# Fitting a nanobody to a helical, acidic surface of a DUF7344 protein

The site on this DUF7344 domain-containing protein from Halobacteria is mostly helical, and it mixes tyrosines and tryptophans with acidic and amide side chains. A binder has to cover the aromatic rings while supplying partners for any polar groups it takes out of water.

Target sequence: MTGRLDTGDVNQLFDLLRNPRRRYVLYYLTNHADPVEFDTLASELAAWEANDTGMTATDETVESIRTTLHHIHLPKLADTGVVTVDSESETVELCEIDGLDTFLTDTAEIEWNNQIAADD

Starting nanobody (VHH): EVQLVESGGGLVQAGGSLRLFCAASGFTFSNYNMAWLRQAPGKRREWVALIFSDGSTLYADSVKDRFTISRDNAKNTVSLQMNSLKPEDTAIYFCARPGMFSPPLWGQGTQVTVSS

Here is the predicted structure of the unmutated complex.
Amino acid sequence: MTGRLDTGDVNQLFDLLRNPRRRYVLYYLTNHADPVEFDTLASELAAWEANDTGMTATDETVESIRTTLHHIHLPKLADTGVVTVDSESETVELCEIDGLDTFLTDTAEIEWNNQIAADD
Amino acid sequence: EVQLVESGGGLVQAGGSLRLFCAASGFTFSNYNMAWLRQAPGKRREWVALIFSDGSTLYADSVKDRFTISRDNAKNTVSLQMNSLKPEDTAIYFCARPGMFSPPLWGQGTQVTVSS
């Protein structure tokens, strides 16, 4: 992702952000200067989802999330150019794109403020 | 039973500092992301800061570089260090455990008042 707005880039960005796990990965990667391991991301996603259930995530849940990250979400993120994925080291990092960090921070603010308001 | 209990609020002069604490119980604290939210008079509740289970953080733009969220997994606590306080920071501050699909679970809140 070059950070430039044209019709193709906007549609790809929309498709990327439709999935909550992909959004969470992007939010997590904001402020990480070093590549993050797939296992770390899977554990963090499991912790976030466990808040909905009130239960500690099992090893099986974490591995399921890791498999989905590896085969589905990280390839989609890499295809758009917003992250770099190293399959050999199993790491991912956010690409440096003008305005991306601000966009992701603003998106997180909107999402979490809406979540706070949704069940008044 | 899940409980989040905030403390440390009070009256402080603009430019001053304050540290909030949140005591968590009833769940395996080290496995969860935690957050601070706030609600100013006449405004909607808004997120302020999030800390991931591994200690990495994310802040709302309005508090970035002034506030620091931290956690102590041994004591089951989340803290919010607030520096360079402004009158706009006046709010009830809530400790929260956010979920992916559910609204956050939050405590009763602690009042922070910043006078000019």
């Amino acid at each position: 992702m070059t950070g430039r707005l044209d019709t193709g880039d906007v549609n790809q960005l929309f498709d990327l952000l439709r999935n909550p796990r992909r959004r969470y990965v992007l939010y997590y990667l904001t402020n990480h200067a070093d590549p993050v391991e797939f296992d770390t991301l899977a554990s963090e996603l499991a912790a976030w989802e466990a808040n909905d259930t009130g239960m500690t995530a099992t090893d099986e849940t974490v591995e399921s999330i890791r498999t989905t990250l590896h085969h589905i979400h990280l390839p989609k993120l890499a295809d758009t150019g917003v992250v770099t994925v190293d399959s050999e080291s199993e790491t991912v990092e956010l690409c440096e794109i003008d305005g991306l960090d601000t966009f992701l921070t603003d998106t997180a603010e909107i999402e979490w403020n809406n979540q706070i308001a949704a069940d008044d | 039973e899940v409980q989040l209990v905030e403390s440390g609020g009070g009256l402080v002069q603009a430019g001053g500092s304050l540290r909030l604490f949140c005591a968590a119980s009833g769940f395996t604290f080290s496995n969860y992301n935690m957050a601070w939210l706030r609600q100013a008079p006449g405004k909607r509740r808004e997120w302020v800061a999030l800390i991931f289970s591994d200690g990495s953080t994310l802040y709302a733009d309005s508090v970035k570089d002034r506030f620091t969220i931290s956690r102590d997994n041994a004591k089951n606590t989340v803290s919010l260090q607030m520096n360079s306080l402004k009158p706009e920071d006046t709010a009830i501050y809530f400790c929260a455990r956010p979920g992916m699909f559910s609204p956050p679970l939050w405590g009763q809140g602690t009042q922070v008042t910043v006078s000019s």

All structures here are models, and every effect on binding is computed from them rather than measured. Numbering is sequential along each chain, not by an antibody scheme. Each candidate carries substitutions in the nanobody and is compared with the template, the best design so far.

## p.Leu50Phe + p.Pro104Ile

Computed binding goes up with this pair. In CDR2, Leu50 touches target Trp112, whereas the broader Phe50 also reaches target Trp48. In CDR3, Ile104 keeps proline's contact with target Ile116, adds target Gln115 and hydrogen-bonds through its backbone to target Asp119. Either gain may offset the binder's lost contacts from Arg97 and Pro98 to target Asn51. This candidate becomes the template.

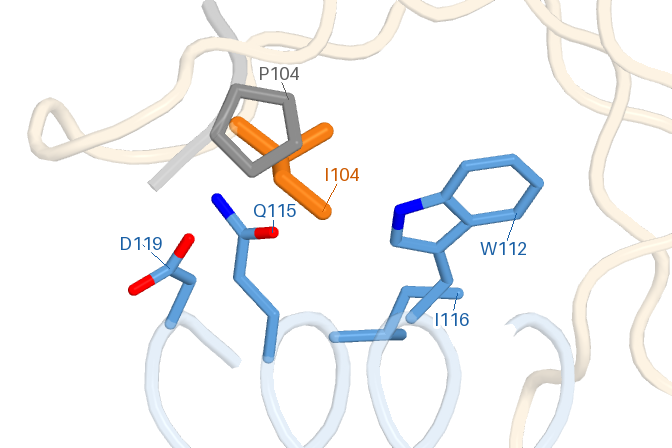
p.Pro104Ile near target Trp112, Gln115, Ile116 and Asp119, with the old side chain gray, the new one orange and target residues blue. In every panel, a dashed line is a polar contact in that particular model; the discussion ignores those that don't recur across predictions.

## p.Thr57Ser + p.Pro98Leu

Predicted binding is sharply reduced. In the template, the backbone of CDR2 Thr57 bonds to target Asn31, and CDR3 Pro98 rests against target Trp48. The candidate has no reliable docked arrangement, so the cause cannot be traced to either substitution.

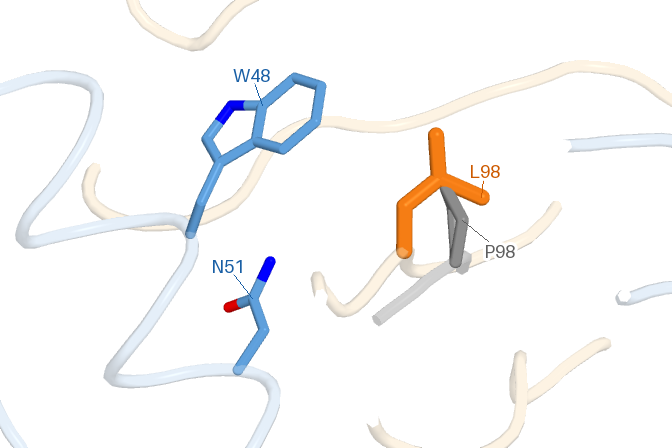
p.Pro98Leu beside target Trp48 and Asn51.

## p.Ser56Gly + p.Ser102Tyr

These substitutions leave predicted binding essentially unchanged. CDR2 Ser56 hydrogen-bonds to target His32, while glycine only grazes target Asn31. CDR3 Ser102 trades hydrogen bonds with target Asp52 and Gln115 for tyrosine packing against Asp52. Those bonds may be dispensable, or the ring may compensate. The template stays.

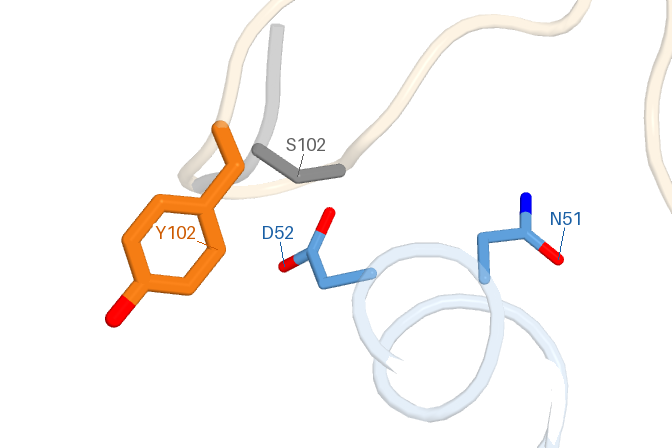
p.Ser102Tyr beside target Asn51 and Asp52.

## p.Phe101Ile

Computed binding holds about level, and the template is retained. Isoleucine at this CDR3 position loses the ring's contact with target Pro20 but keeps both the packing and the backbone hydrogen bond to target Asp52. An aromatic side chain seems unnecessary here.

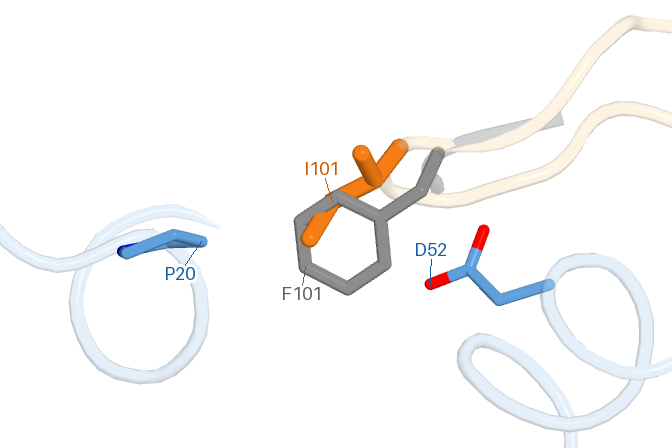
p.Phe101Ile with target Pro20 and Asp52.

## p.Phe52Asp

This substitution is predicted to impair binding severely. CDR2 Phe52 lies against target Tyr24, Tyr27 and Tyr28, and with aspartate the model settles on no credible complex. The likely cost is lost ring packing, compounded by a negative charge near target Glu44.

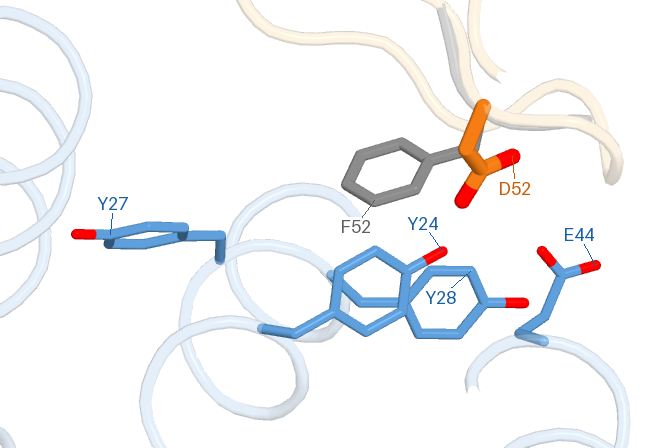
p.Phe52Asp laid onto the template's pose, with target Tyr24, Tyr27, Tyr28 and Glu44.

## p.Pro98Leu

On its own, p.Pro98Leu sends computed binding far down and leaves the docking uncertain. It is therefore enough to account for the earlier result with p.Thr57Ser. In this template, proline may hold CDR3 against target Trp48 in a shape that leucine cannot keep.

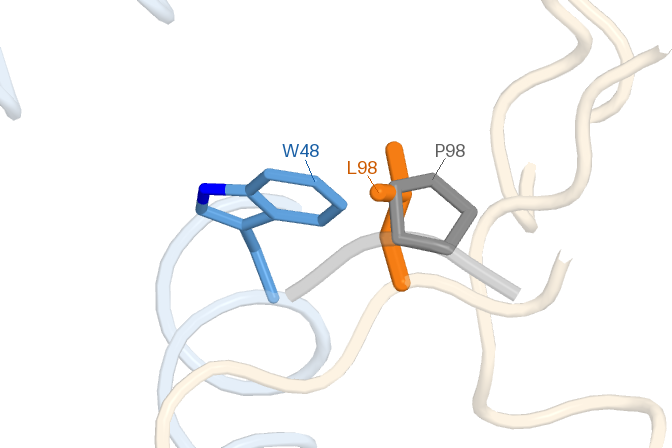
p.Pro98Leu laid onto the template's pose, next to target Trp48.

## p.Gly99Phe

Predicted binding is greatly reduced, with no dependable complex. CDR3 Gly99 comes close enough to bond through its backbone to target Gln115. A phenyl ring probably finds no room there, or prevents a bend that glycine permits.

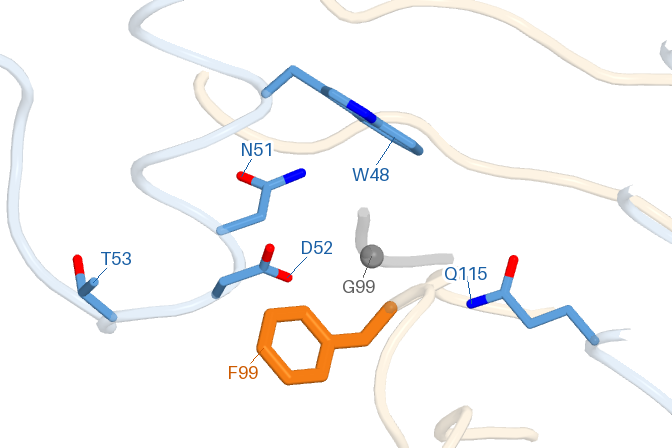
p.Gly99Phe laid onto the template's pose, among target Trp48, Asn51, Asp52, Thr53 and Gln115.

## p.Phe50Tyr

Computed binding goes down. Phe50 touches both target Trp48 and Trp112, but tyrosine keeps only Trp112. Its hydroxyl gains no hydrogen bond to the target, suggesting that this spot suits a nonpolar ring. Phenylalanine stays.

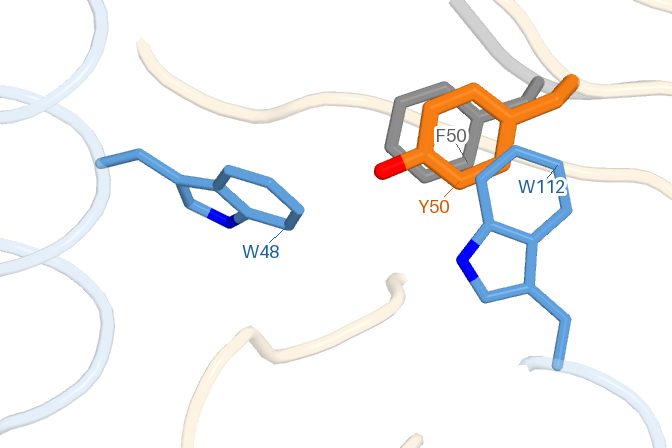
p.Phe50Tyr with target Trp48 and Trp112.

## p.Thr57Ser + p.Phe101Ile

Together these are predicted to improve binding, and both enter the template. Ser57 keeps the backbone bond to target Asn31. Ile101 keeps its backbone bond to target Asp52 but loses phenylalanine's packing. Elsewhere, framework Asp61 gains a backbone bond to target Glu109, and binder Ser56 lets go of target His32. Since p.Phe101Ile alone is neutral, the benefit presumably comes from Ser57 or the combination, though the contacts do not show how.

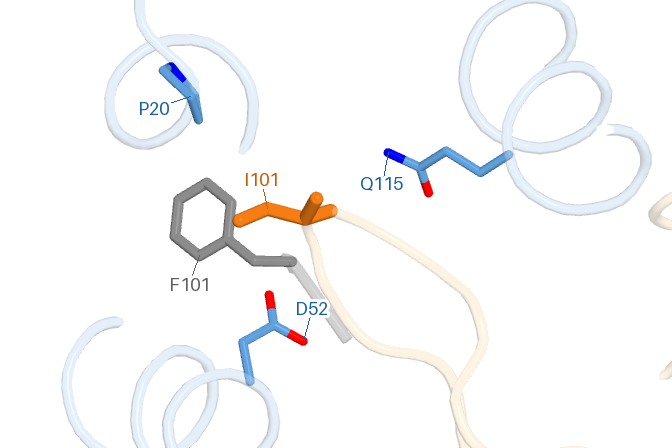
p.Phe101Ile with target Pro20, Asp52 and Gln115.

## p.Asp54Val + p.Leu58Pro

Computed binding drops steeply for this CDR2 pair, and no convincing complex forms. Valine removes a like charge near target Glu44, but also Asp54's hydrogen bond to target Tyr28. Proline replaces a leucine that packs against target Tyr27, Thr30 and Trp112, and it may distort the strand. Either could be responsible.

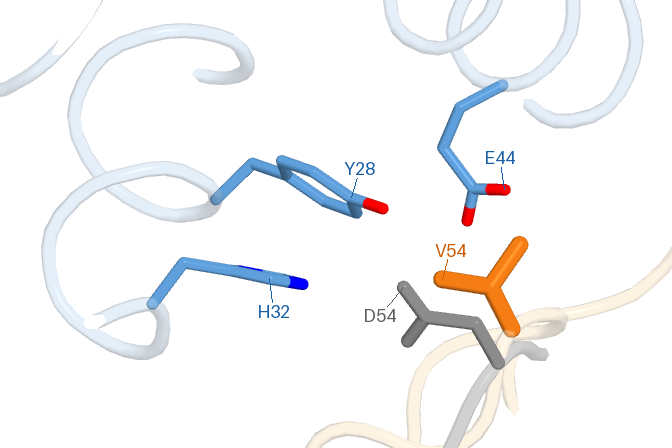
p.Asp54Val near target Tyr28, His32 and Glu44.

## p.Asn33Pro

Predicted binding is greatly improved. CDR1 Asn33 hydrogen-bonds to target Tyr24, whereas proline packs against target Trp48. Its neighbors engage too: binder Tyr32 reaches target Trp48, and binder Asn31 meets target Ala47 and Asn51, although the bond from binder Asp61 disappears. Proline's nonpolar ring suits an indole surface and may steady the loop against this helix. Pro33 joins the template.

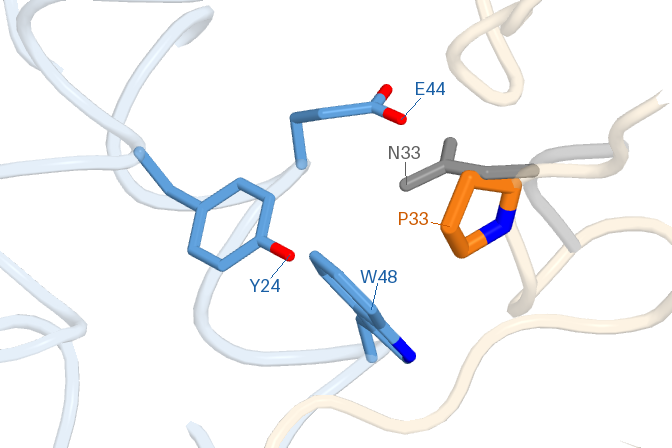
p.Asn33Pro with target Tyr24, Glu44 and Trp48.

## p.Pro33Gly + p.Ile101Val

This pair is predicted to impair binding heavily. Neither new residue holds a consistent contact, so the packing on target Trp48 and the backbone bond to target Asp52 both go. Binder Phe50 and Phe52 also lose target Tyr24 and Glu44, respectively. A more flexible CDR1 is a plausible cause, but valine may contribute.

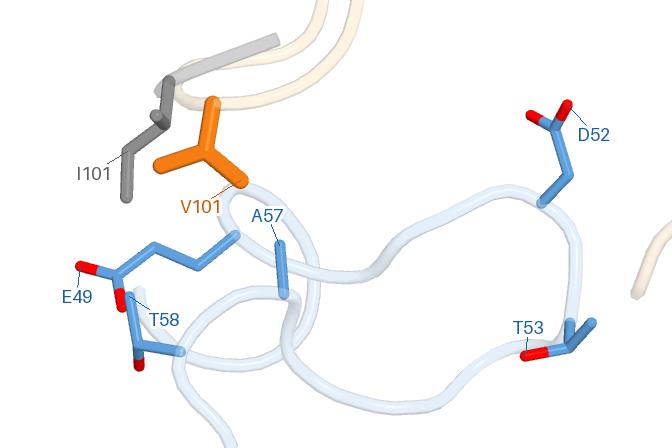
p.Ile101Val near target Glu49, Asp52, Thr53, Ala57 and Thr58.

## p.Tyr32Gln + p.Pro98Leu

Computed binding goes up, and the pair is carried forward. In CDR1, Tyr32 packs against target Trp48, Asn51 and Asp52 and bonds to the Asn51 backbone; the slimmer glutamine makes only a hydrogen bond to Asn51. Position 98 moves its backbone bond from target Trp48 to Asn51, and leucine reaches target Trp112. Binder Pro33 adds target Ala47 and Asn51, while binder Asp54 takes over target His32 from Ser56.

The same leucine is strongly disfavored in an earlier template. Gln32 or the intervening substitutions, notably Pro33, may let the loops accommodate it.

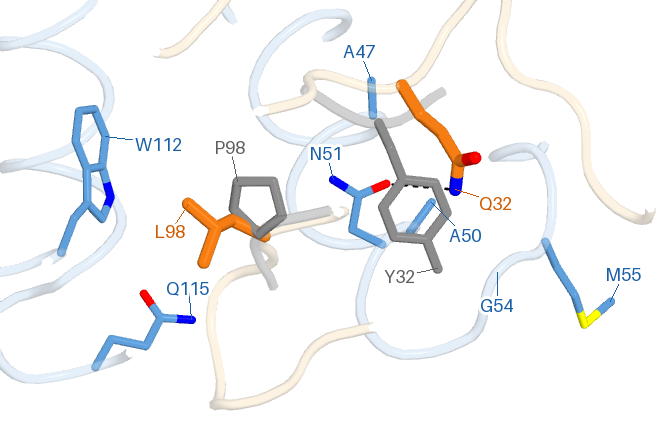
p.Tyr32Gln + p.Pro98Leu among target Ala47, Ala50, Asn51, Gly54, Met55, Trp112 and Gln115.

## p.Pro33Asn + p.Ile101Lys

Predicted binding is reduced. Asn33 keeps the backbone bond to target Asn51 but loses proline's packing against target Ala47 and Trp48, and binder Gln32 and Gly99 each lose a hydrogen bond. Lys101 reproduces isoleucine's contacts with target Asp52 without adding a salt bridge. This points toward the loss of proline, without isolating it.

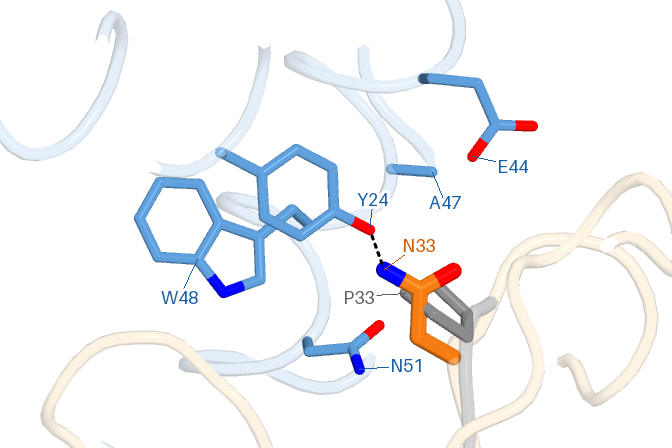
p.Pro33Asn with target Tyr24, Glu44, Ala47, Trp48 and Asn51.

## p.Pro33Leu + p.Met100Ile

Computed binding falls a long way, and the candidate cannot be placed with confidence. Both original residues touch target Trp48, and CDR3 Met100 also packs against target Pro20 and Glu49. The replacements are hydrophobic too, so shape may matter: leucine lacks proline's constraint, and branched isoleucine lacks methionine's flexible reach.

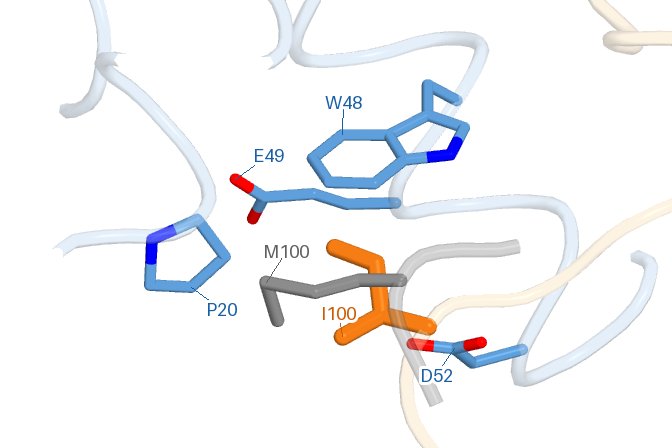
p.Met100Ile laid onto the template's pose, with target Pro20, Trp48, Glu49 and Asp52.

## p.Arg97Gln + p.Ile101Thr

Predicted binding is about the same with these CDR3 substitutions, so neither is kept. Gln97 preserves arginine's packing against target Asn51 and adds a hydrogen bond. Thr101 loses packing against target Asp52 but retains the backbone bond. The changes may cancel, or neither side chain may matter much.

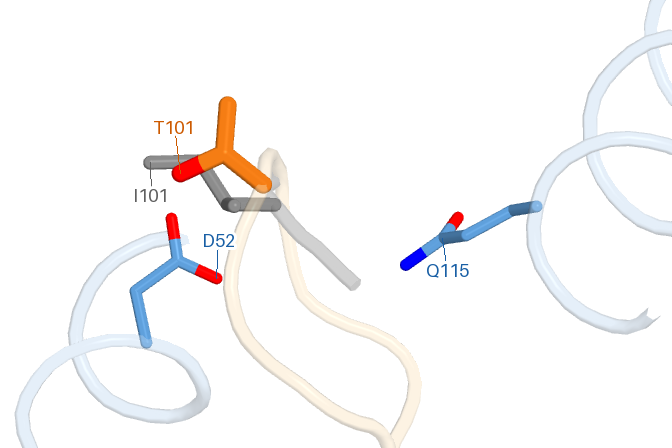
p.Ile101Thr beside target Asp52 and Gln115.

## p.Gln32Tyr + p.Gly99Ser

This combination is predicted to impair binding. Tyr32 packs against target Ala50 and bonds to the backbone of target Asn51. Ser99 replaces glycine's backbone bond to target Trp48 with side-chain bonds to the backbone of Trp48 and Ala50. However, binder Pro33 and Arg97 lose contacts with target Asn51, and framework Asp61 comes near the like charges of target Asp106 and Glu109. Added bulk at either position may shift the fit.

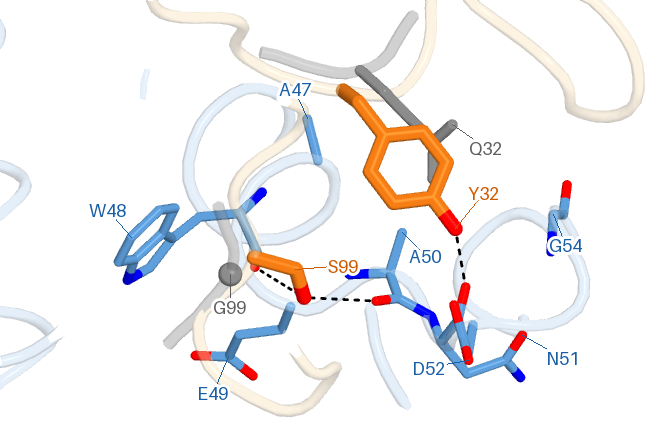
p.Gln32Tyr + p.Gly99Ser along target Ala47, Trp48, Glu49, Ala50, Asn51, Asp52 and Gly54.

## p.Phe50Met + p.Gly99Val

Computed binding goes down. Met50 touches target Tyr24 and Trp112, as Phe50 does in this template. Val99 packs against target Trp48 in place of glycine's backbone bond, and binder Pro33, Leu98 and Met100 lose their backbone bonds to target Asn51 or Asp52. Valine may push the loop away, though an effect of methionine cannot be excluded.

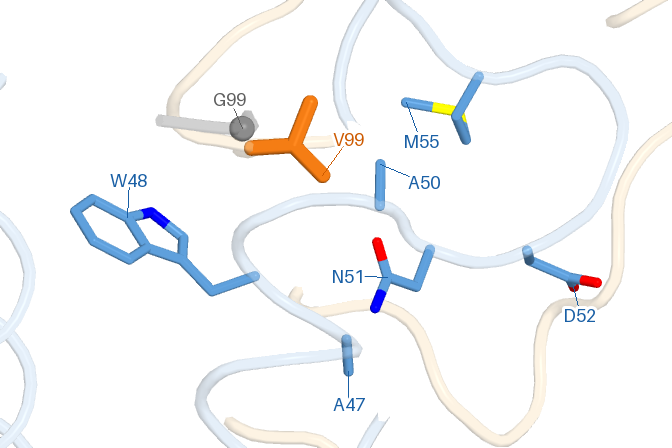
p.Gly99Val near target Ala47, Trp48, Ala50, Asn51, Asp52 and Met55.

## The resulting design

The best design is p.Tyr32Gln + p.Asn33Pro + p.Leu50Phe + p.Thr57Ser + p.Pro98Leu + p.Phe101Ile + p.Pro104Ile. Its predicted binding is far better than that of the starting nanobody, and its interface is modelled with confidence.

Final sequence: EVQLVESGGGLVQAGGSLRLFCAASGFTFSNQPMAWLRQAPGKRREWVAFIFSDGSSLYADSVKDRFTISRDNAKNTVSLQMNSLKPEDTAIYFCARLGMISPILWGQGTQVTVSS

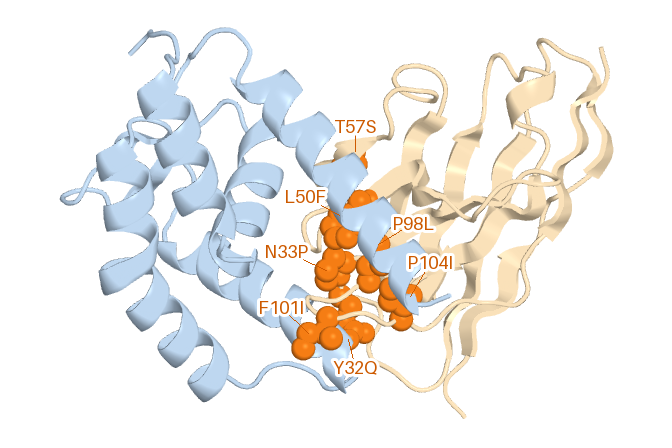
The whole final complex, with the target pale blue, the binder pale orange and side chains that differ from the start as orange spheres.

## What this target wants from a binder

The predictions favor nonpolar rings against the target's aromatics. Binder Pro33 on target Ala47 and Trp48 gives the clearest single gain. Phe52 covers target Tyr24, Tyr27 and Tyr28, while Phe50 meets target Tyr24 and Trp112. Binder Leu58 and framework Trp47 add packing around target Trp112, and Ile104 lies against target Gln115.

The polar stretch around target Asn51 and Asp52 is met largely by the backbone of binder residues 98 to 101. Here the models favor glycine at 99, with methionine retained at 100, while 101 accepts phenylalanine or isoleucine and perhaps threonine. Leu98 is favored only in the setting that includes Gln32 and Pro33.

The predictions argue against aspartate at binder position 52, a ring hydroxyl at 50 and bulk at 99. Every candidate that removes Pro33 also fares worse, as does the one replacing Asp54 and Leu58, although these paired changes leave individual costs unresolved.